The target is a phosphoserine phosphatase from Bacillota.

Target sequence: MVNKVAFFDIDGTIYRDSLMVEHFRTLLDFDLMVSEKHATQAYKDWYKRQGDYEDYLDAVSKVYVEELKNLTKTDVEFTGRYVIKKKSDRVYKFTRSMLQKHKKEGHLVIFISGSPDFLVKNMAKKYGADDFKASQYIYEGEKFTGKVVPMWDSTSKNGAIDYFVEKYNIDLENSFAYGDTHGDFAMLKRVGNPVAINPARELLDSIKMDQELSDKATVVIERKDTIYTLQPNQANLIDVEETANNFSFE

Starting nanobody, numbered sequentially along the chain: EVQLVESGGGVVQPGGSLRLSCAASGSISSINEMAWYRQAPGKQRELVALILWTGFTNSADSVKGRFTISRVNAKDTVYLQMNSLRPEDTALYYCYMETDEGLDSYEYWGQGTLVTVSS

The two are predicted to dock like this:
Amino acid sequence: MVNKVAFFDIDGTIYRDSLMVEHFRTLLDFDLMVSEKHATQAYKDWYKRQGDYEDYLDAVSKVYVEELKNLTKTDVEFTGRYVIKKKSDRVYKFTRSMLQKHKKEGHLVIFISGSPDFLVKNMAKKYGADDFKASQYIYEGEKFTGKVVPMWDSTSKNGAIDYFVEKYNIDLENSFAYGDTHGDFAMLKRVGNPVAINPARELLDSIKMDQELSDKATVVIERKDTIYTLQPNQANLIDVEETANNFSFE
Amino acid sequence: EVQLVESGGGVVQPGGSLRLSCAASGSISSINEMAWYRQAPGKQRELVALILWTGFTNSADSVKGRFTISRVNAKDTVYLQMNSLRPEDTALYYCYMETDEGLDSYEYWGQGTLVTVSS
């Protein structure tokens, strides 16, 4: 009568990077898009760990959305299928294993992602999800309008969960959610079994300050081939300068 | 089987208004998009306006500011309010709905309702 579900974000949760960024790079390689100086510099700064990841993503997304106006929907869908087929194996072991376990146990697997809908649909097919919601890129025929309906923040993801609860009659208390950024906070709070994998600073801070989530969430850290589990209160956020000041070399 | 039933078409003078409605027969779950399309004689069918499951709307440039799409949240009913009508708005207007069943999408089309704008 009621169903258990596992909700997964994709970028930074299943996929070890951003699907949009991977599609952008592929389109650059195919000479179907042109980067700009600002986006190229943001990448270099992030690569050197001298800039923020969010600044890099913002710079790329701005160019990506503008350059999509110069491509047909057919080309975008074709190159999107190519990217997922050829380049989307870069996934975390933990979330891939959990996805497979949920399917084996008869749970619904649902992706809720801020990445473009034409990428997420193919990712859902590849990894055997039962359904998805993603950022919708609005087309009029073959022409991209420049309008995107987001699925990257807590408000939009909460709306997607409401939609799926009604559609599938979901038992949230016995369901699961997997996320890594603050846009996933509301999704994690909706389920009885929230998992924060490699959480960004803001998400972890929010989990630690929320008594309900602090008590029920599991923090998972996947570094290369090693997977750690922590309770939220065991994960301390530090600054490099603060760490150096607190250390004695005596 | 789900059928879309349009109503509200008719003959109106330039500058006038009409309100189109469309209701689904039977139960439709998980509607992602509702829209109105139109086709004038000798022309290709074109999008007039759409509304997504989130409440987001988009209208074609040719009707922006004059036509408004809306829906009733608890029902599978979509409306098109057409104001400041012009002779070039004369067309057969089709209701469209897109639904999901898992990863598969299904499209439904109405038979159309005629709008004629003439003096």

Every structure and every verdict on binding here is computed, and none has been measured.

The first round makes the mutation N58Y in the nanobody's CDR2, where the asparagine hydrogen-bonds to E140 and K147 of the target. The mutant comes out ahead in the prediction. The tyrosine keeps a hydrogen bond to E140 and lays its ring against the target's I138, E140, T145 and K147, all loop residues. Nearby, the binder's L52 picks up packing on target V149, while its F56 loses contact with K147 and its framework K64 no longer sits close to that like charge. The likely advantage is that tyrosine can still serve the carboxylate while covering the isoleucine and the aliphatic stretch of the lysine, which a short amide does poorly. N58Y becomes part of the parent sequence.

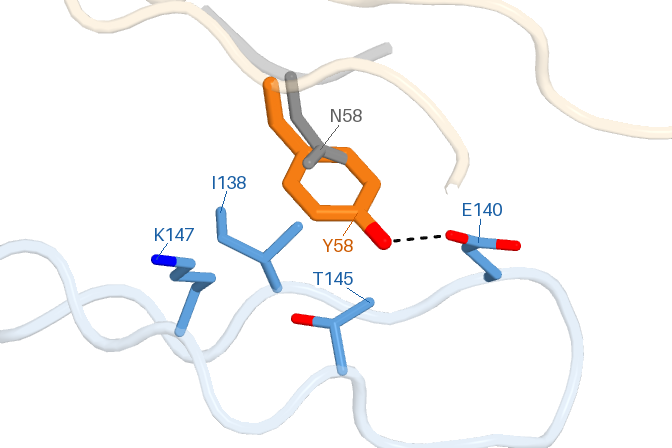
N58Y beside target I138, E140, T145 and K147, with the old side chain in gray, the new one in orange and the target's residues in blue. Throughout, dashed lines are the polar contacts of just the one model drawn; the text goes by what most predictions agree on, which may be fewer bonds.

Next is L50Y, also in CDR2, at a leucine that only grazes the target's I138. This one falls far behind the parent sequence, and the prediction cannot place the nanobody on the target with any confidence. That leaves no new contacts to read. A light contact need not mean spare room, and my guess is that the rigid ring either crowds the target loop or displaces the binder side chains that lie against it. The leucine stays.

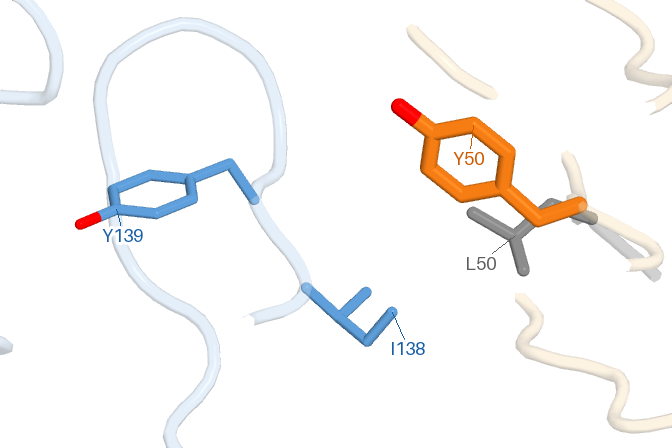
L50Y, shown with target I138 and Y139.

S105Q lengthens a CDR3 serine that just brushes K121 on a target helix. In the prediction, mutant and parent sequence finish about level. The glutamine makes the same faint contact with K121 and gains nothing from its extra reach. This is probably the rim of the interface, where either polar side chain can remain mostly in water. The mutation is not carried forward.

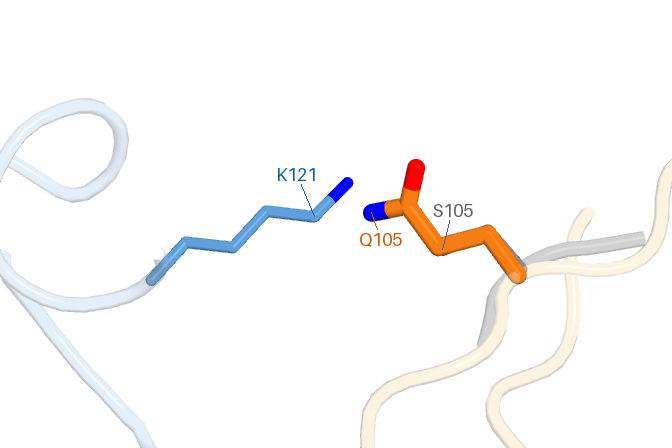
S105Q next to the target's K121.

The following round, D100G, removes the side chain of a CDR3 aspartate whose backbone hydrogen-bonds to the target's K167. The prediction puts the mutant behind. G100 retains only a marginal contact with K167, and a new hydrogen bond from the binder's N32 to target Y163 does not make up the difference. Since the lost bond comes from the main chain, glycine could in principle still form it. I suspect that the added flexibility lets the loop drift, and the loss of a negative charge near the lysine may also count. D100 is retained.

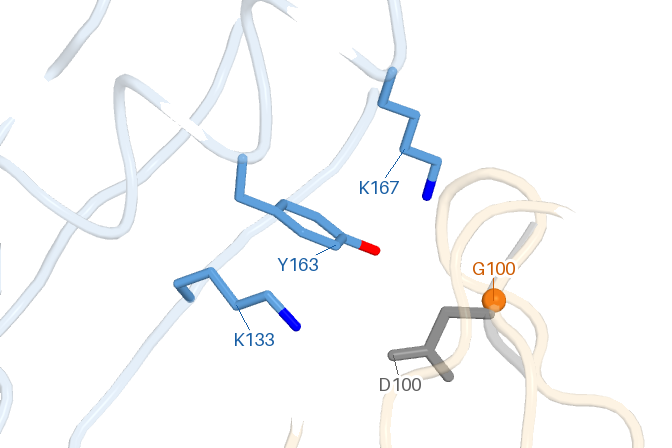
D100G with target K133, Y163 and K167.

In CDR1, S30I puts a branched hydrophobic side chain in place of a serine that rests against the target's K167. It comes out a long way behind in the prediction. The isoleucine does pack on both Y163 and K167, which looks attractive in isolation, but the binder's W53 loses its hydrogen bond to target Q136. As W53 also leans on Y163, extra bulk against this helix plausibly shifts the tryptophan out of its preferred seat. A local gain in packing has to be weighed against what moves elsewhere, and the parent sequence keeps its serine.

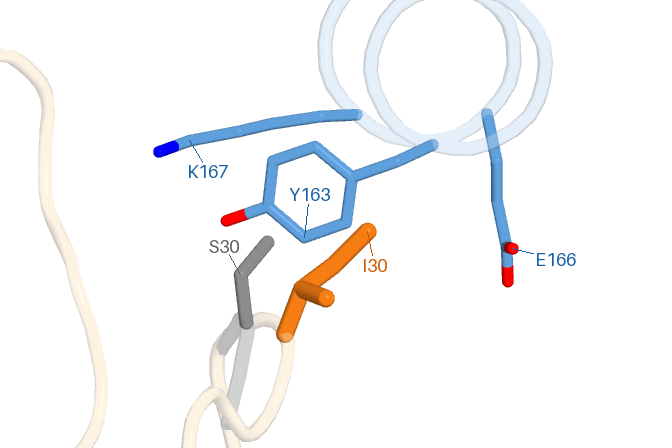
S30I alongside Y163, E166 and K167 of the target.

L52A trims the CDR2 leucine that has been packing on the target's V149 since Y58 came in. The alanine version lands far behind, with no reliable predicted arrangement of the complex. Without one, any explanation is tentative. Leucine against valine is a good hydrophobic match, and a lone methyl group would probably leave a gap right beside the binder's W53, perhaps loosening that part of CDR2. The mutation is dropped.

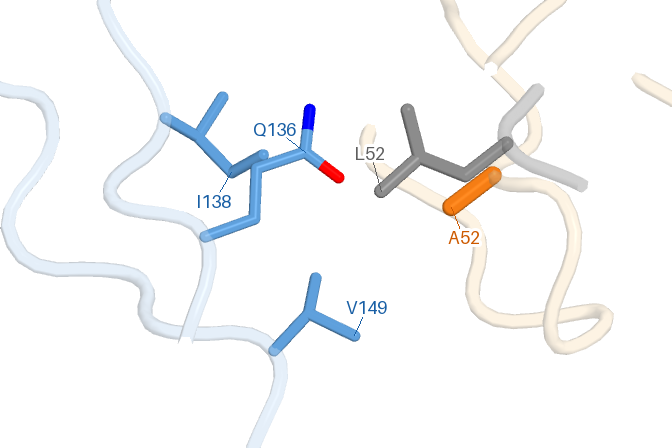
L52A with the target's Q136, I138 and V149.

Back in CDR1, N32D swaps an amide for a carboxylate of nearly the same shape. In the current parent sequence, this asparagine makes only glancing contact with target K133 and Q136. The prediction leaves the mutant well behind and fails to settle on a convincing binding mode. One might expect a salt bridge to K133, but a nearby lysine is no guarantee of one. Aspartate gives up the amide's ability to donate hydrogen bonds and is more costly to strip of water, and either could matter here, although the weak contacts do not account for so large a drop. N32 remains.

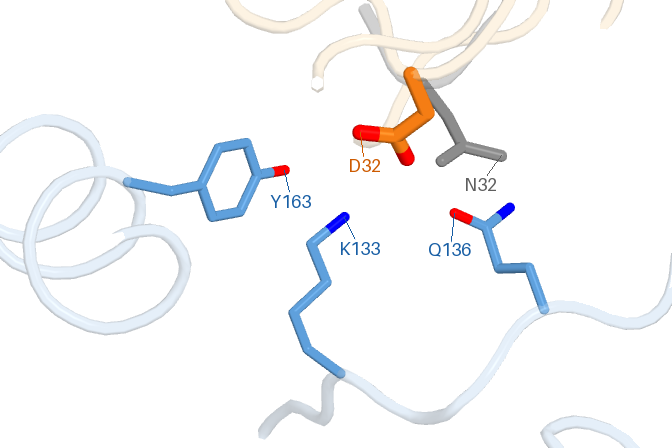
N32D laid onto the parent sequence's pose, with target K133, Q136 and Y163.

L103Q tests the CDR3 leucine that nestles among the target's A124, K125, D130, D131 and F132, where a helix meets a loop and a strand. Glutamine comes out behind in the prediction. The nanobody also docks differently, with Q103 lying against target K73, E77 and F118 and its backbone hydrogen-bonding to E77 and K121. These contacts belong to another binding mode, so they say little about the original pocket directly. The likely reading is that the pocket, despite its charged residues, presents a largely nonpolar lining that holds a leucine better than an amide. The parent sequence is unchanged.

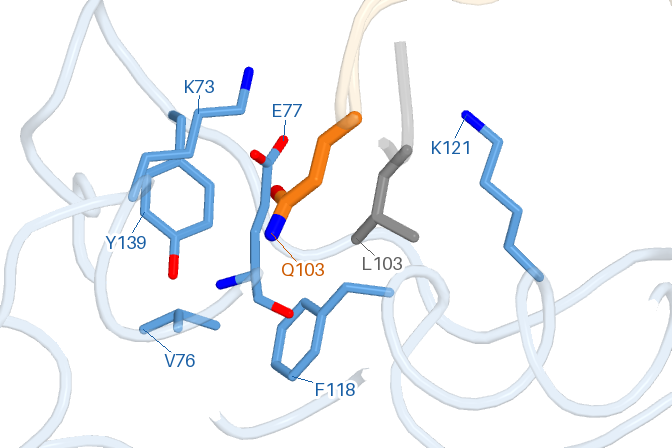
L103Q with the old binder laid onto the new pose, showing target K73, V76, E77, F118, K121 and Y139.

The run returns to CDR2 with L52T, replacing the leucine that sits on target V149 with a shorter, partly polar residue. Predicted binding falls behind that of the parent sequence, though less steeply than with alanine. The threonine only skims the target's Q136, I138 and V149, and the contacts around it reshuffle. The binder's E33 gains a hydrogen bond to Q136 while W53 loses its own, and the binder's L47 and F56 pack on target E140 and K147, respectively. Taken with L52A, this suggests that the position needs enough hydrophobic reach to meet V149, which threonine only partly supplies. Leucine is kept.

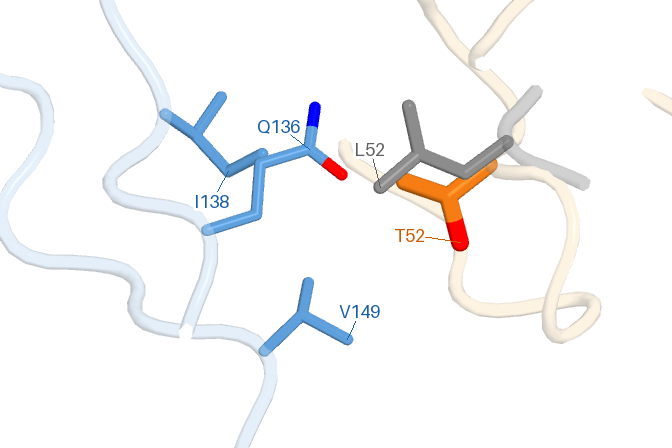
L52T near Q136, I138 and V149 of the target.

W53Q changes the neighbouring CDR2 tryptophan, which spreads across the target's K133, M151, G159, A160 and Y163 and hydrogen-bonds to Q136. In the prediction the mutant trails by a wide margin, and no trustworthy pose emerges. Glycine and alanine leave a shallow spot on the target helix that suits a broad, flat ring, with the methionine, tyrosine and lysine chain around it. Glutamine could offer a hydrogen bond but cannot cover that surface, so the loss of packing is the probable cause. The tryptophan stays in place.

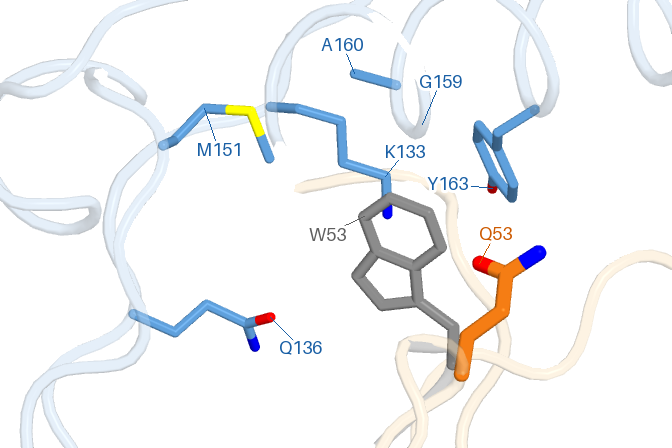
W53Q laid onto the parent sequence's pose, among target K133, Q136, M151, G159, A160 and Y163.

S30G revisits the CDR1 serine that lies against target K167, this time taking the side chain away. The prediction has it neither ahead nor behind to any real degree. The glycine gives up the packing on K167 and makes just a slight contact with the target's Y163. Together with S30I, this implies that the serine contributes little and that the position mainly has to stay small. With nothing gained, the parent sequence keeps S30.

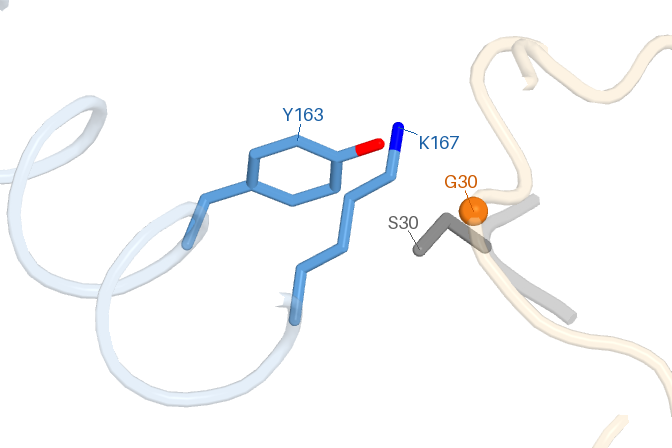
S30G beside the target's Y163 and K167.

G102S adds a side chain to the CDR3 glycine just before L103, which passes lightly by target D130, D131, K167 and Y168. This mutant comes out behind in the prediction. The serine does form a hydrogen bond to the backbone of D130, so the contacts alone do not explain the result. Glycine tolerates backbone angles and close approaches that other residues do not, and the loop may need that freedom to seat L103. The glycine is retained.

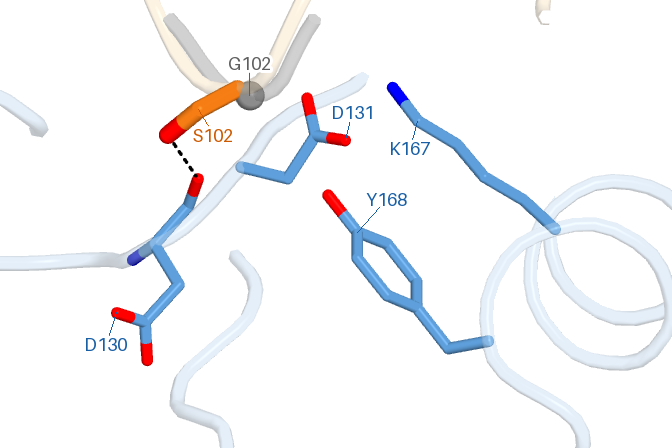
G102S with D130, D131, K167 and Y168 of the target.

E98K reverses a charge near the base of CDR3, at a glutamate that has no persistent contact with the target. The mutant comes out far ahead in the prediction. The lysine has no lasting contact either, and the only gain at the interface is that the binder's L52 now packs on target Q136, which seems too little to explain the effect. CDR3 is rich in acidic residues, so the lysine may ease repulsion within the loop and steady its shape, or improve the longer-range electrostatics. Both ideas are conjecture. E98K joins N58Y in the parent sequence.

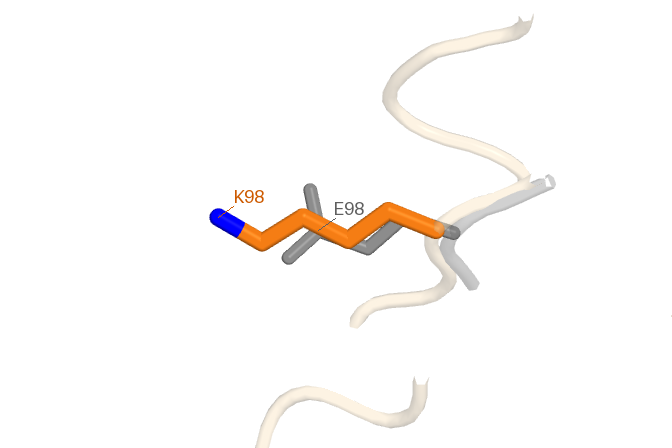
E98K, with no target residue close enough to be drawn.

On this new background, L103Y puts an aromatic ring where the CDR3 leucine packs on target A124, K125, A129, D130, D131 and F132. The prediction places it far behind the parent sequence. The tyrosine still lies against A124, K125 and A129 and hydrogen-bonds to the backbone of A129, but the packing on D130, D131 and F132 is gone. The ring appears too long and rigid to settle in as leucine does, so it seems to stay toward the helix side of the pocket. The mutation is not kept.

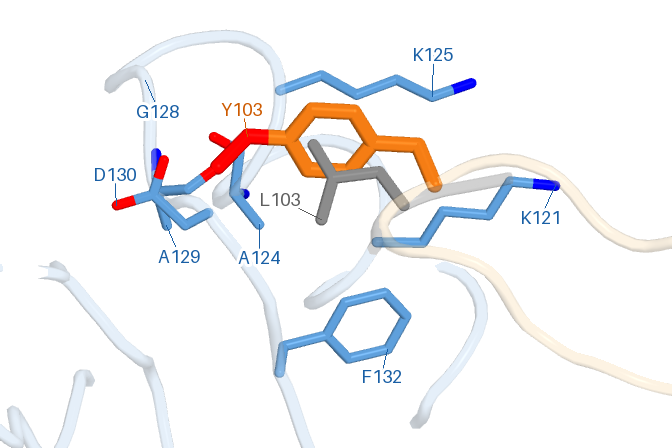
L103Y among target K121, A124, K125, G128, A129, D130 and F132.

L103N replaces the same leucine, again seated between the target's A124 and F132, with a polar residue of similar branching. Asparagine also ends up behind in the prediction, by a smaller margin than tyrosine. It packs only on K125 and, like tyrosine, hydrogen-bonds to the backbone of A129. The glutamine, tyrosine and asparagine results together suggest that this pocket selects for both shape and nonpolar character, and that a backbone hydrogen bond does not repay the lost packing. L103 stays.

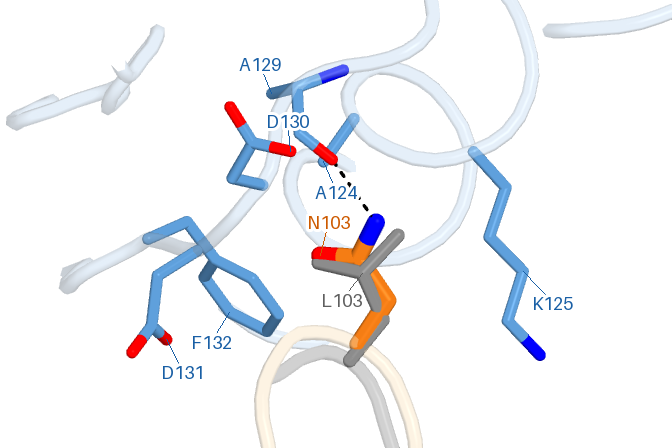
L103N with the target's A124, K125, A129, D130, D131 and F132.

The best design of the run is therefore N58Y/E98K, which comes out far ahead of the starting nanobody in the prediction and has a confidently modelled interface.

Its sequence is: EVQLVESGGGVVQPGGSLRLSCAASGSISSINEMAWYRQAPGKQRELVALILWTGFTYSADSVKGRFTISRVNAKDTVYLQMNSLRPEDTALYYCYMKTDEGLDSYEYWGQGTLVTVSS

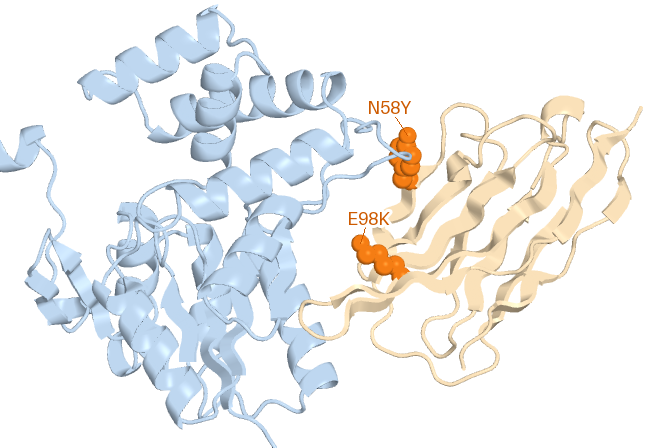
The whole final complex, with the target in pale blue, the binder in pale orange and the side chains of N58Y/E98K as orange spheres.

What the predictions favor against this target is close-fitting hydrophobic and aromatic packing from CDR2 and CDR3. The binder wants tryptophan at 53 to cover the target's M151, G159, A160 and Y163 and hydrogen-bond to Q136, and leucine at 103 to fill the pocket running from A124 to F132. Along the target's loop residues, it wants leucine at 52 against Q136 and V149, and tyrosine at 58 to combine packing on I138, T145 and K147 with a hydrogen bond to E140. The binder's F56, on target I138 and V149, and L47, on E140, complete that surface, though neither was varied.

Around these anchors, the predictions prefer aspartate at binder position 100, whose backbone meets target K167, along with glycine at 102, a small residue at 30, and lysine over glutamate at 98, even without a direct contact. Position 105 accepts serine or glutamine equally. The changes to avoid are added bulk at 30, 50 or 103, a carboxylate at 32, and smaller or more polar side chains at 52, 53 or 103. At this site, a new hydrogen bond is not predicted to make up for disturbing the packing of an anchor.